Fitting a minibinder to a helical site on a transcriptional activator

The site on this transcriptional activator from Actinomycetes poses a mixed chemical problem. Its helices expose greasy side chains, a tryptophan among them, interspersed with polar and charged groups. A binder must cover the former while accommodating the latter.

Target sequence: MLIELELIARNVLLSSAGPDLVTEVWACRMLAARTPGYRSRLVGALLRLERVTDSPAAALRLAEEAVANARQIDPVHDHHATDLLIWALHALQGRLFAVDRTAEGLAARQEIIARYHPGLHTAVRCRVTACYADREQPPVADWAATSTRS

The starting 93-residue binder, which meets the site with four strands: SIEKVADKVLKFLEELKKEGLSIDEAVEKIEEFVEKLKKKTSAELKIYVVEETFDGDRIVLVFVVIRKGNKMILITTLPTKKIIKIQVNKNKQ

In silico complex, binder last:
């Protein structure tokens, strides 16, 4: 059963038409435990699924799973590890603010800021800068976080 | 040929899609069809039913695997409210 499901998952991910997002997340979950290289794809799939998930609780769980998996990517062997973690943390902080878990949302935001550097992929840099400039977020102690230059 | 078996499964799925069945009814009919088809072919047919929860809702993934020799065809269905998404992969083992 499990080995057969891993074969199915590999075949799903080889589709030229691309799998449905729910099926892609399932396939990456099946493979990531024994084949860590699939963690990068799993993070990407979880974040794409999170963006189309209407339930705040379900979207938050997807963002949490994305962050947990991104932390397990070895940056020596995947140069996108930091980019993926920042994208996952961005989703997580937004979902935490949306459910009034403000302290946790601020902590995620602080980690994004701490990991930001000009060497990141251009799309990640632009997203970080734009997200804090024009997001409708609660005006919590994040002002203090963005004003840490004191 | 496993292509002909796959064509029979796909034709069945396209007709089933028109019936507006619940998830459980659709899965049951797919299982019944595959069991009947197993008896009429030398190809190896297996069905895998994987239950997941998405957005608080139950979803079910149904995989039909057709094998003969070193060839394999995988048919993937997501029978949420209807059987809507079908993916066919051909591969060697």

All structures here are computed, as is every verdict on whether binding rises, falls or holds; nothing is measured. Each mutant is built from and compared with the reference, the best design so far. Mutations are always in the binder.

What happens with asparagine in place of Tyr48 and proline in place of Arg67?

Prediction: The mutant is less likely to bind, by the model. On the first strand, Asn48 still reaches target Leu5 and Ile8 but loses Met1 and Glu4. Pro67 gives up the salt bridge to target Glu4 and may also strain the second strand.

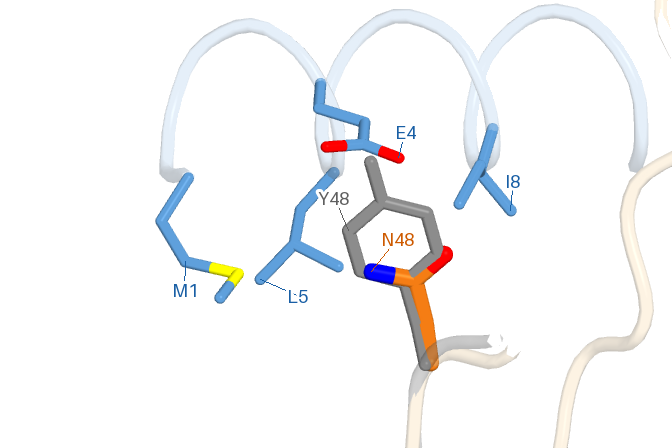
Asparagine in place of Tyr48 near target Met1, Glu4, Leu5 and Ile8, with the old side chain gray, the new orange and the target blue. Dashes in these pictures mark polar contacts in a single prediction; only those that persist from model to model count as bonds in the text.

What about phenylalanine in place of Tyr48 and leucine in place of Ile59?

Prediction: Predicted binding is essentially unchanged. Phe48 covers the same target residues without hydrogen bonding to Glu4, suggesting that the ring matters more than the hydroxyl. Leu59, on the second strand, only grazes target Val22, which isoleucine rests against.

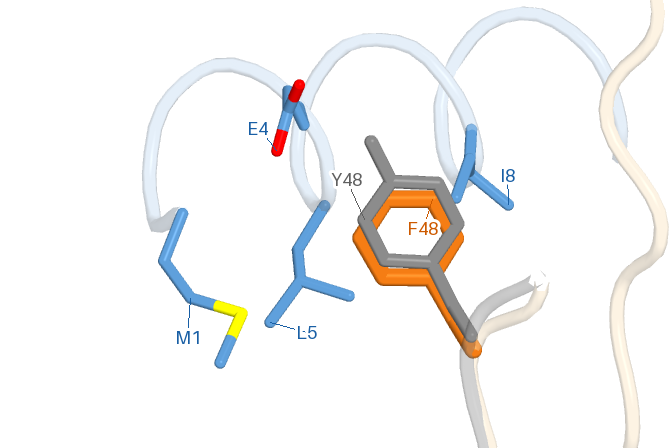
Phenylalanine in place of Tyr48, near target Met1, Glu4, Leu5 and Ile8.

How does asparagine in place of Asp55 fare with lysine in place of Leu78?

Prediction: Predicted affinity stays about level. Loop residue 55 leaves target Ser55 for Ala58 and a hydrogen bond to Arg61. Lys78 forms a salt bridge with target Asp20 while binder Lys85 loses its own, possibly an even trade.

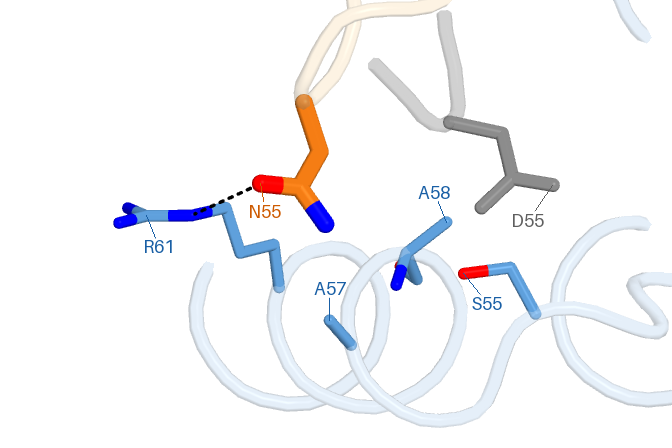
Asparagine in place of Asp55, near target Ser55, Ala58 and Arg61.

What follows from tryptophan in place of Asp55 and tyrosine in place of Asn89?

Prediction: The pair is expected to hurt. Trp55 leans on target Ala57 and Arg61, and Tyr89, on the fourth strand, on Val12, Ser15 and Pro19. The rings may not repay the lost hydrogen bonds to the backbone of target Ser55 and Asn11.

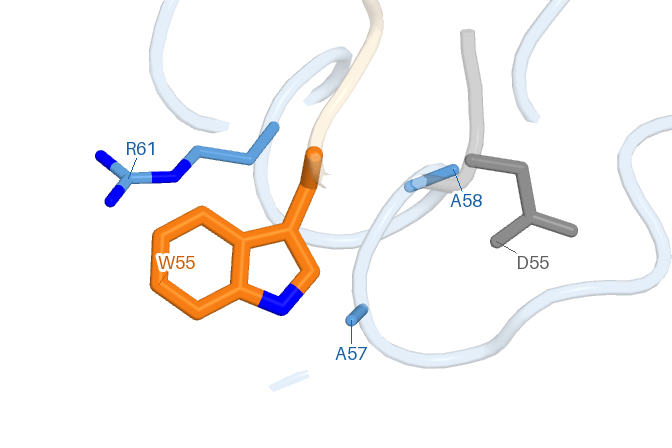
Tryptophan in place of Asp55, near target Ala57, Ala58 and Arg61.

And leucine in place of Asp55 with glutamine in place of Met72?

Prediction: The model expects much the same binding. Leu55 meets target Arg61 and Leu62, hydrogen bonding to Arg61 through its backbone, while Gln72 largely withdraws from target Asn11. Gains and losses may cancel.

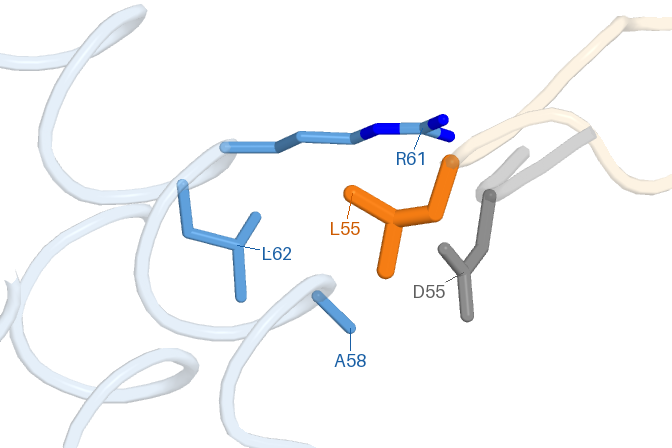
Leucine in place of Asp55, near target Ala58, Arg61 and Leu62.

What does phenylalanine in place of Asn89 do alone?

Prediction: It is predicted to diminish binding. The ring lies against target Ser15 but cannot replace the amide's hydrogen bond to the Asn11 backbone. With tyrosine also in a weaker mutant, this position seems to suit a compact polar group.

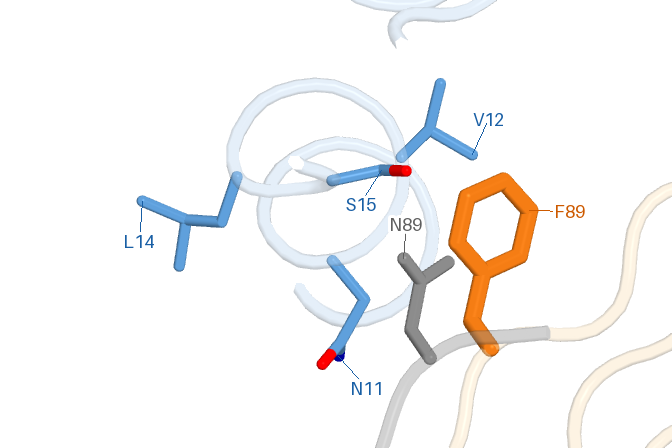
Phenylalanine in place of Asn89, near target Asn11, Val12 and Ser15.

What of tyrosine in place of Phe54 and methionine in place of Phe63?

Prediction: Predicted affinity is far lower. At the end of the first strand, Tyr54 abandons target Val22 and Leu49 for Thr53, Ala58 and Leu62, its hydroxyl perhaps drawn to hydrogen bond with Thr53. Met63 keeps target Trp26 but loses Ile8. Either loss of hydrophobic cover could be responsible.

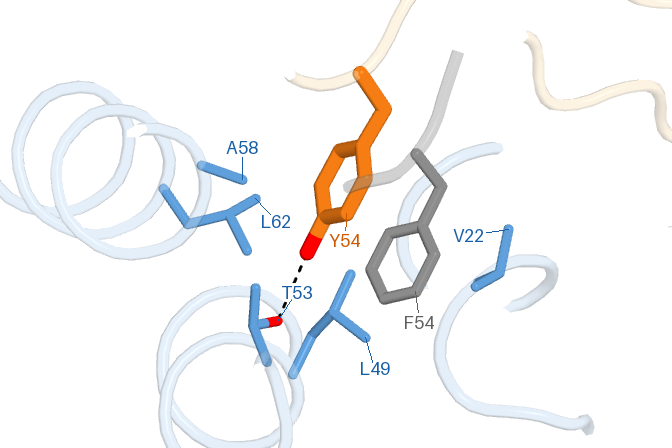
Tyrosine in place of Phe54, near target Val22, Leu49, Thr53, Ala58 and Leu62.

How does the binder respond to valine in place of Ile59 and asparagine in place of Leu61?

Prediction: It is much less likely to bind, by the model, which cannot place it reliably. In the reference, these second-strand residues cover target Val22 and Trp26. A shorter side chain and a polar amide plausibly suit that greasy surface poorly.

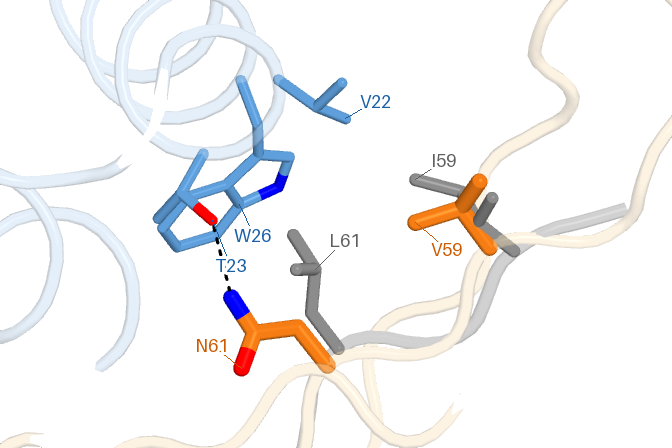
Valine in place of Ile59 and asparagine in place of Leu61, near target Val22, Thr23 and Trp26.

What happens with serine in place of Asp55?

Prediction: Predicted binding is improved, and this mutant becomes the reference. The loop moves from target Ser55 to Ala58 and Arg61, hydrogen bonding to both, while binder Phe54 gains target Val25 and Arg29. A small neutral residue may let the loop settle closer; asparagine and leucine, each with a second mutation, bring no comparable predicted gain.

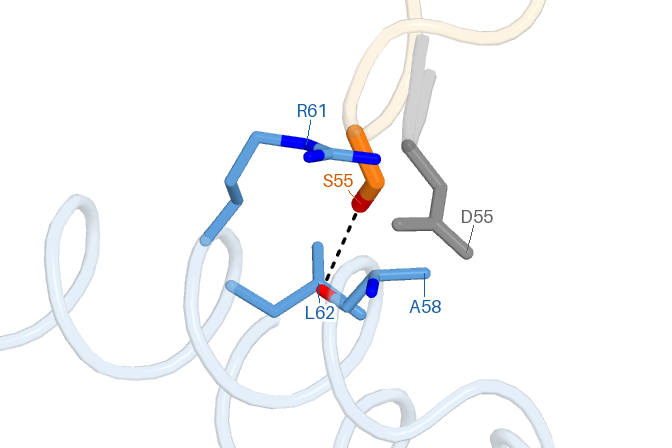
Serine in place of Asp55, near target Ala58, Arg61 and Leu62.

What about glycine in place of Lys39 and tyrosine in place of Leu61?

Prediction: Predicted binding is sharply reduced, and no trustworthy complex emerges. Tyrosine may be too bulky for leucine's place against target Trp26. Lys39 has no lasting target contact, but glycine could loosen its helix.

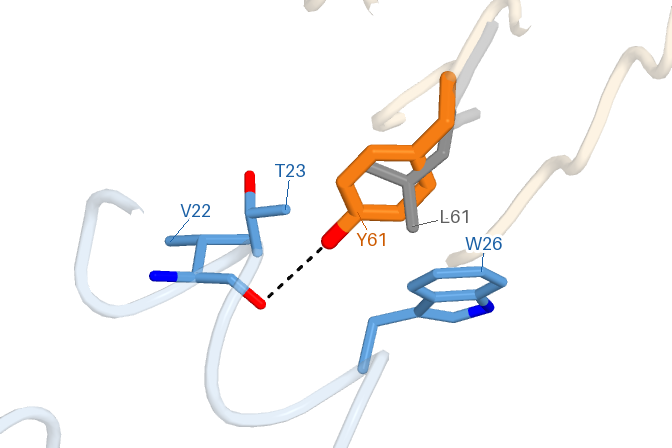
Tyrosine in place of Leu61, near target Val22, Thr23 and Trp26.

How does tryptophan in place of Phe54 fare with isoleucine in place of Val65?

Prediction: Predicted affinity is lower. Trp54 retains target Val22 and Leu49 but loses Val25 and Arg29, while Ile65 meets target Ile8 just as valine does. The larger ring may fit less well.

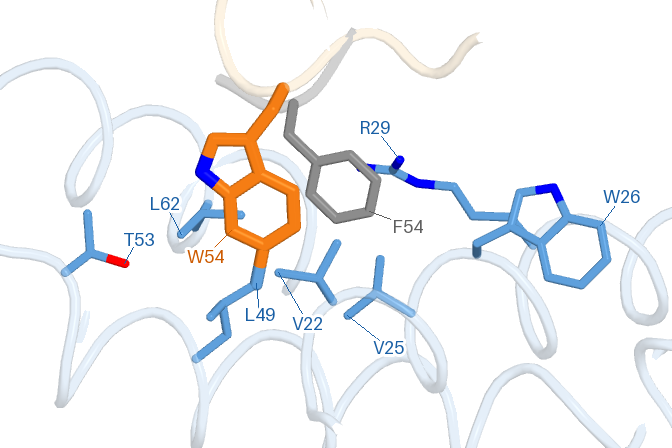
Tryptophan in place of Phe54, near target Val22, Val25, Arg29 and Leu49.

And tryptophan in place of Phe54 with tyrosine in place of Met72?

Prediction: This combination is expected to hurt. Tyr72 hydrogen bonds to target Asn11 and Trp54 reaches Leu62, but target Val25 and Arg29 are again lost. That repetition casts suspicion on the tryptophan.

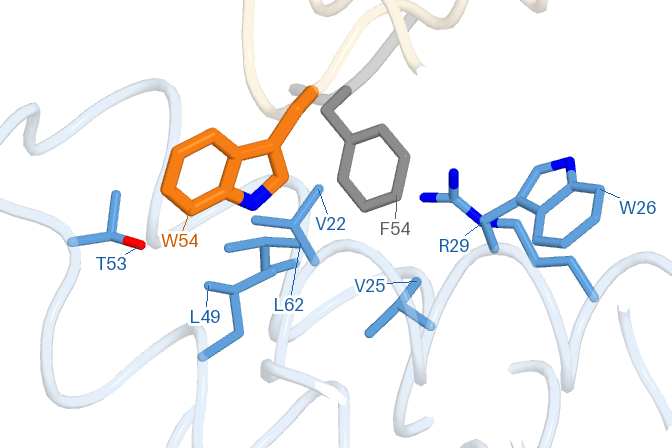
Tryptophan in place of Phe54, near target Val25, Arg29, Leu49 and Leu62.

What follows from methionine in place of Phe54 and arginine in place of Lys85?

Prediction: The mutant is more likely to bind, by the model, and becomes the reference. Met54 keeps target Val22, Val25, Arg29 and Leu49, perhaps conforming better than a rigid ring. Arg85 loses lysine's salt bridge to target Asp20, so the contacts alone do not explain the gain.

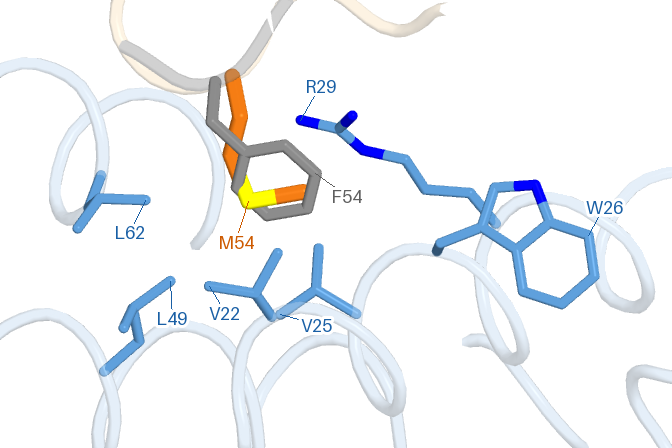
Methionine in place of Phe54, near target Val22, Val25, Arg29 and Leu49.

What of tryptophan in place of Phe63 and alanine in place of Val88?

Prediction: They are predicted to diminish binding greatly, leaving the binder's placement uncertain. Phe63 spans target Ile8 and Trp26, and Val88 touches Asn11. Tryptophan may crowd the interface, or alanine may weaken the fourth strand.

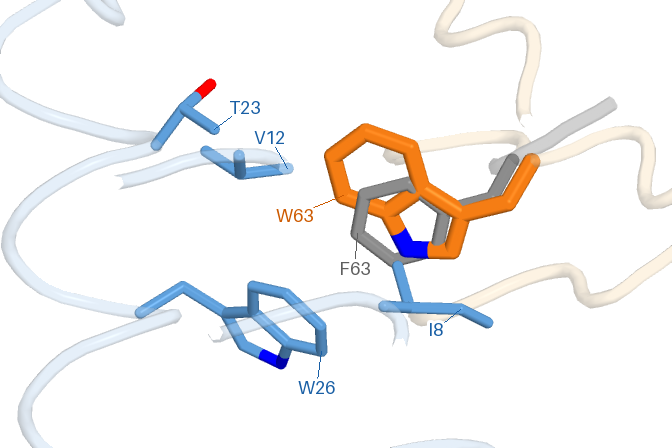
Tryptophan in place of Phe63, near target Ile8, Val12, Thr23 and Trp26.

What happens with tryptophan in place of Tyr48 and asparagine in place of Leu78?

Prediction: Predicted binding is reduced. Trp48 loses target Met1 and the hydrogen bond to Glu4. On the third strand, Asn78 only brushes target Val22, which leucine covers in the reference. Both may sacrifice hydrophobic contact.

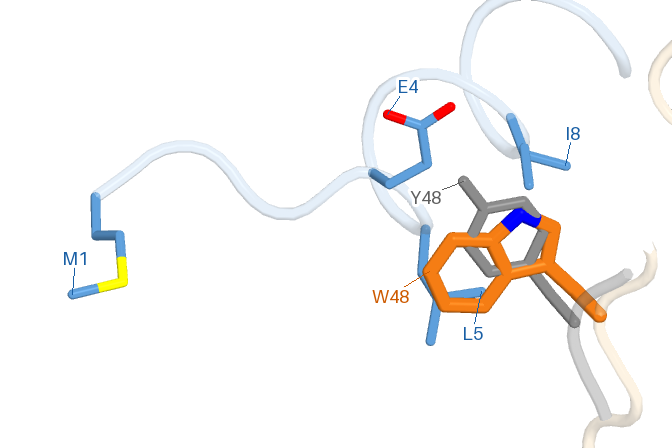
Tryptophan in place of Tyr48, near target Met1, Glu4, Leu5 and Ile8.

What about serine in place of Glu52 and isoleucine in place of Pro79?

Prediction: The pair is expected to help and is carried into the reference. Ser52 gives up glutamate's salt bridge to target Arg29 and most contact with Trp26; residue 79 has no lasting target contact either way. The benefit may be indirect, since binder Arg85 and Gln87 now engage target Asp20, and isoleucine suits a strand better than proline.

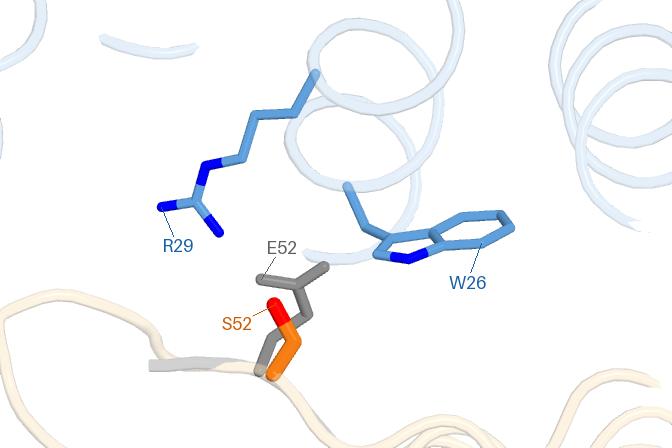
Serine in place of Glu52, near target Trp26 and Arg29.

What does aspartate in place of Ser55 do alone?

Prediction: Predicted affinity is much lower. The loop leaves target Ala58 and Arg61, bringing its carboxylate near target Asp54, where like charges probably repel. Binder Met54 also loses target Val25 and Leu49.

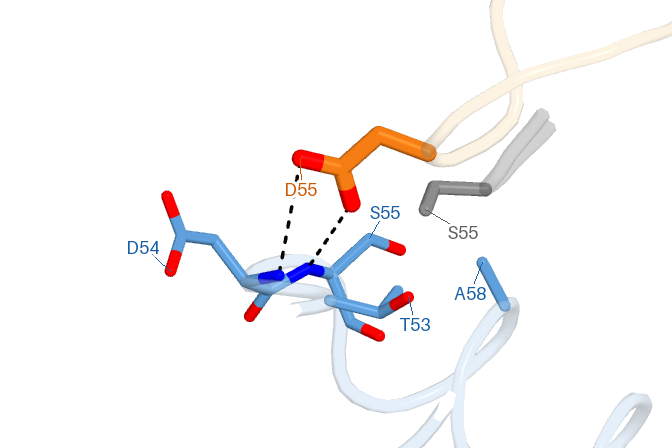
Aspartate in place of Ser55, near target Thr53, Asp54, Ser55 and Ala58.

And aspartate in place of Ser55 with tyrosine in place of Leu61?

Prediction: Binding is far less likely, by the model. Tyr61 touches target Trp26 and hydrogen bonds to Thr23, but Asp55 loses serine's hydrogen bonds, and binder Met54 again loses target Val25 and Leu49. Aspartate alone costs heavily, so tyrosine's share is unclear.

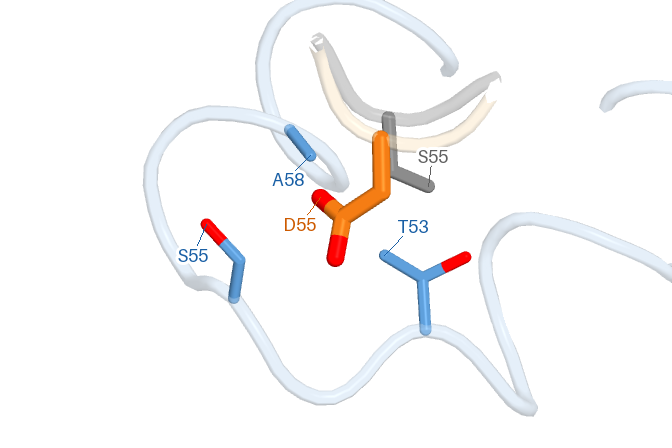
Aspartate in place of Ser55, near target Thr53, Ser55 and Ala58.

The best design carries Ser52, Met54, Ser55, Ile79 and Arg85. Its predicted binding is far better than the starting design's, and its interface is modelled with confidence.

Final sequence: SIEKVADKVLKFLEELKKEGLSIDEAVEKIEEFVEKLKKKTSAELKIYVVESTMSGDRIVLVFVVIRKGNKMILITTLITKKIIRIQVNKNKQ

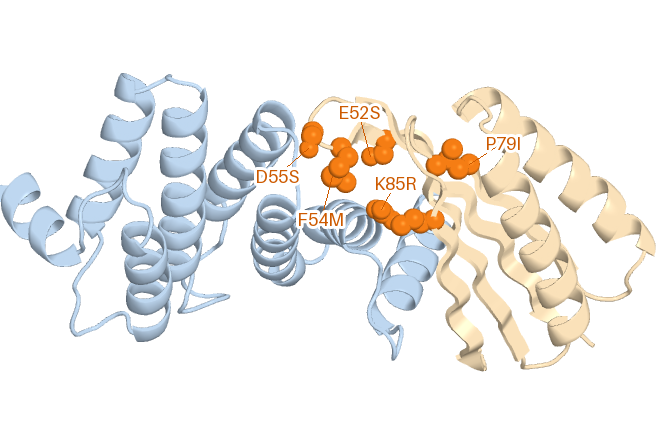
The final complex, with the target pale blue, the binder pale orange and side chains that differ from the start as orange spheres.

The predictions favor moderately sized hydrophobic side chains across this site: tyrosine or phenylalanine at binder position 48 over the target's first helix, Leu61 and Phe63 against target Trp26, and methionine at 54 against target Val22, Val25 and Leu49. Around these, they favor compact polar groups: serine at 55 by target Ala58 and Arg61, and asparagine at 89 by target Asn11. The salt bridge to target Arg29 appears dispensable.

The clearest things to avoid, each tested alone, are aspartate at 55 and phenylalanine at 89. Paired mutations also argue, less firmly, against tryptophan at 48, 54 or 63, tyrosine at 54 or 61, and asparagine at the hydrophobic positions 48, 61 and 78.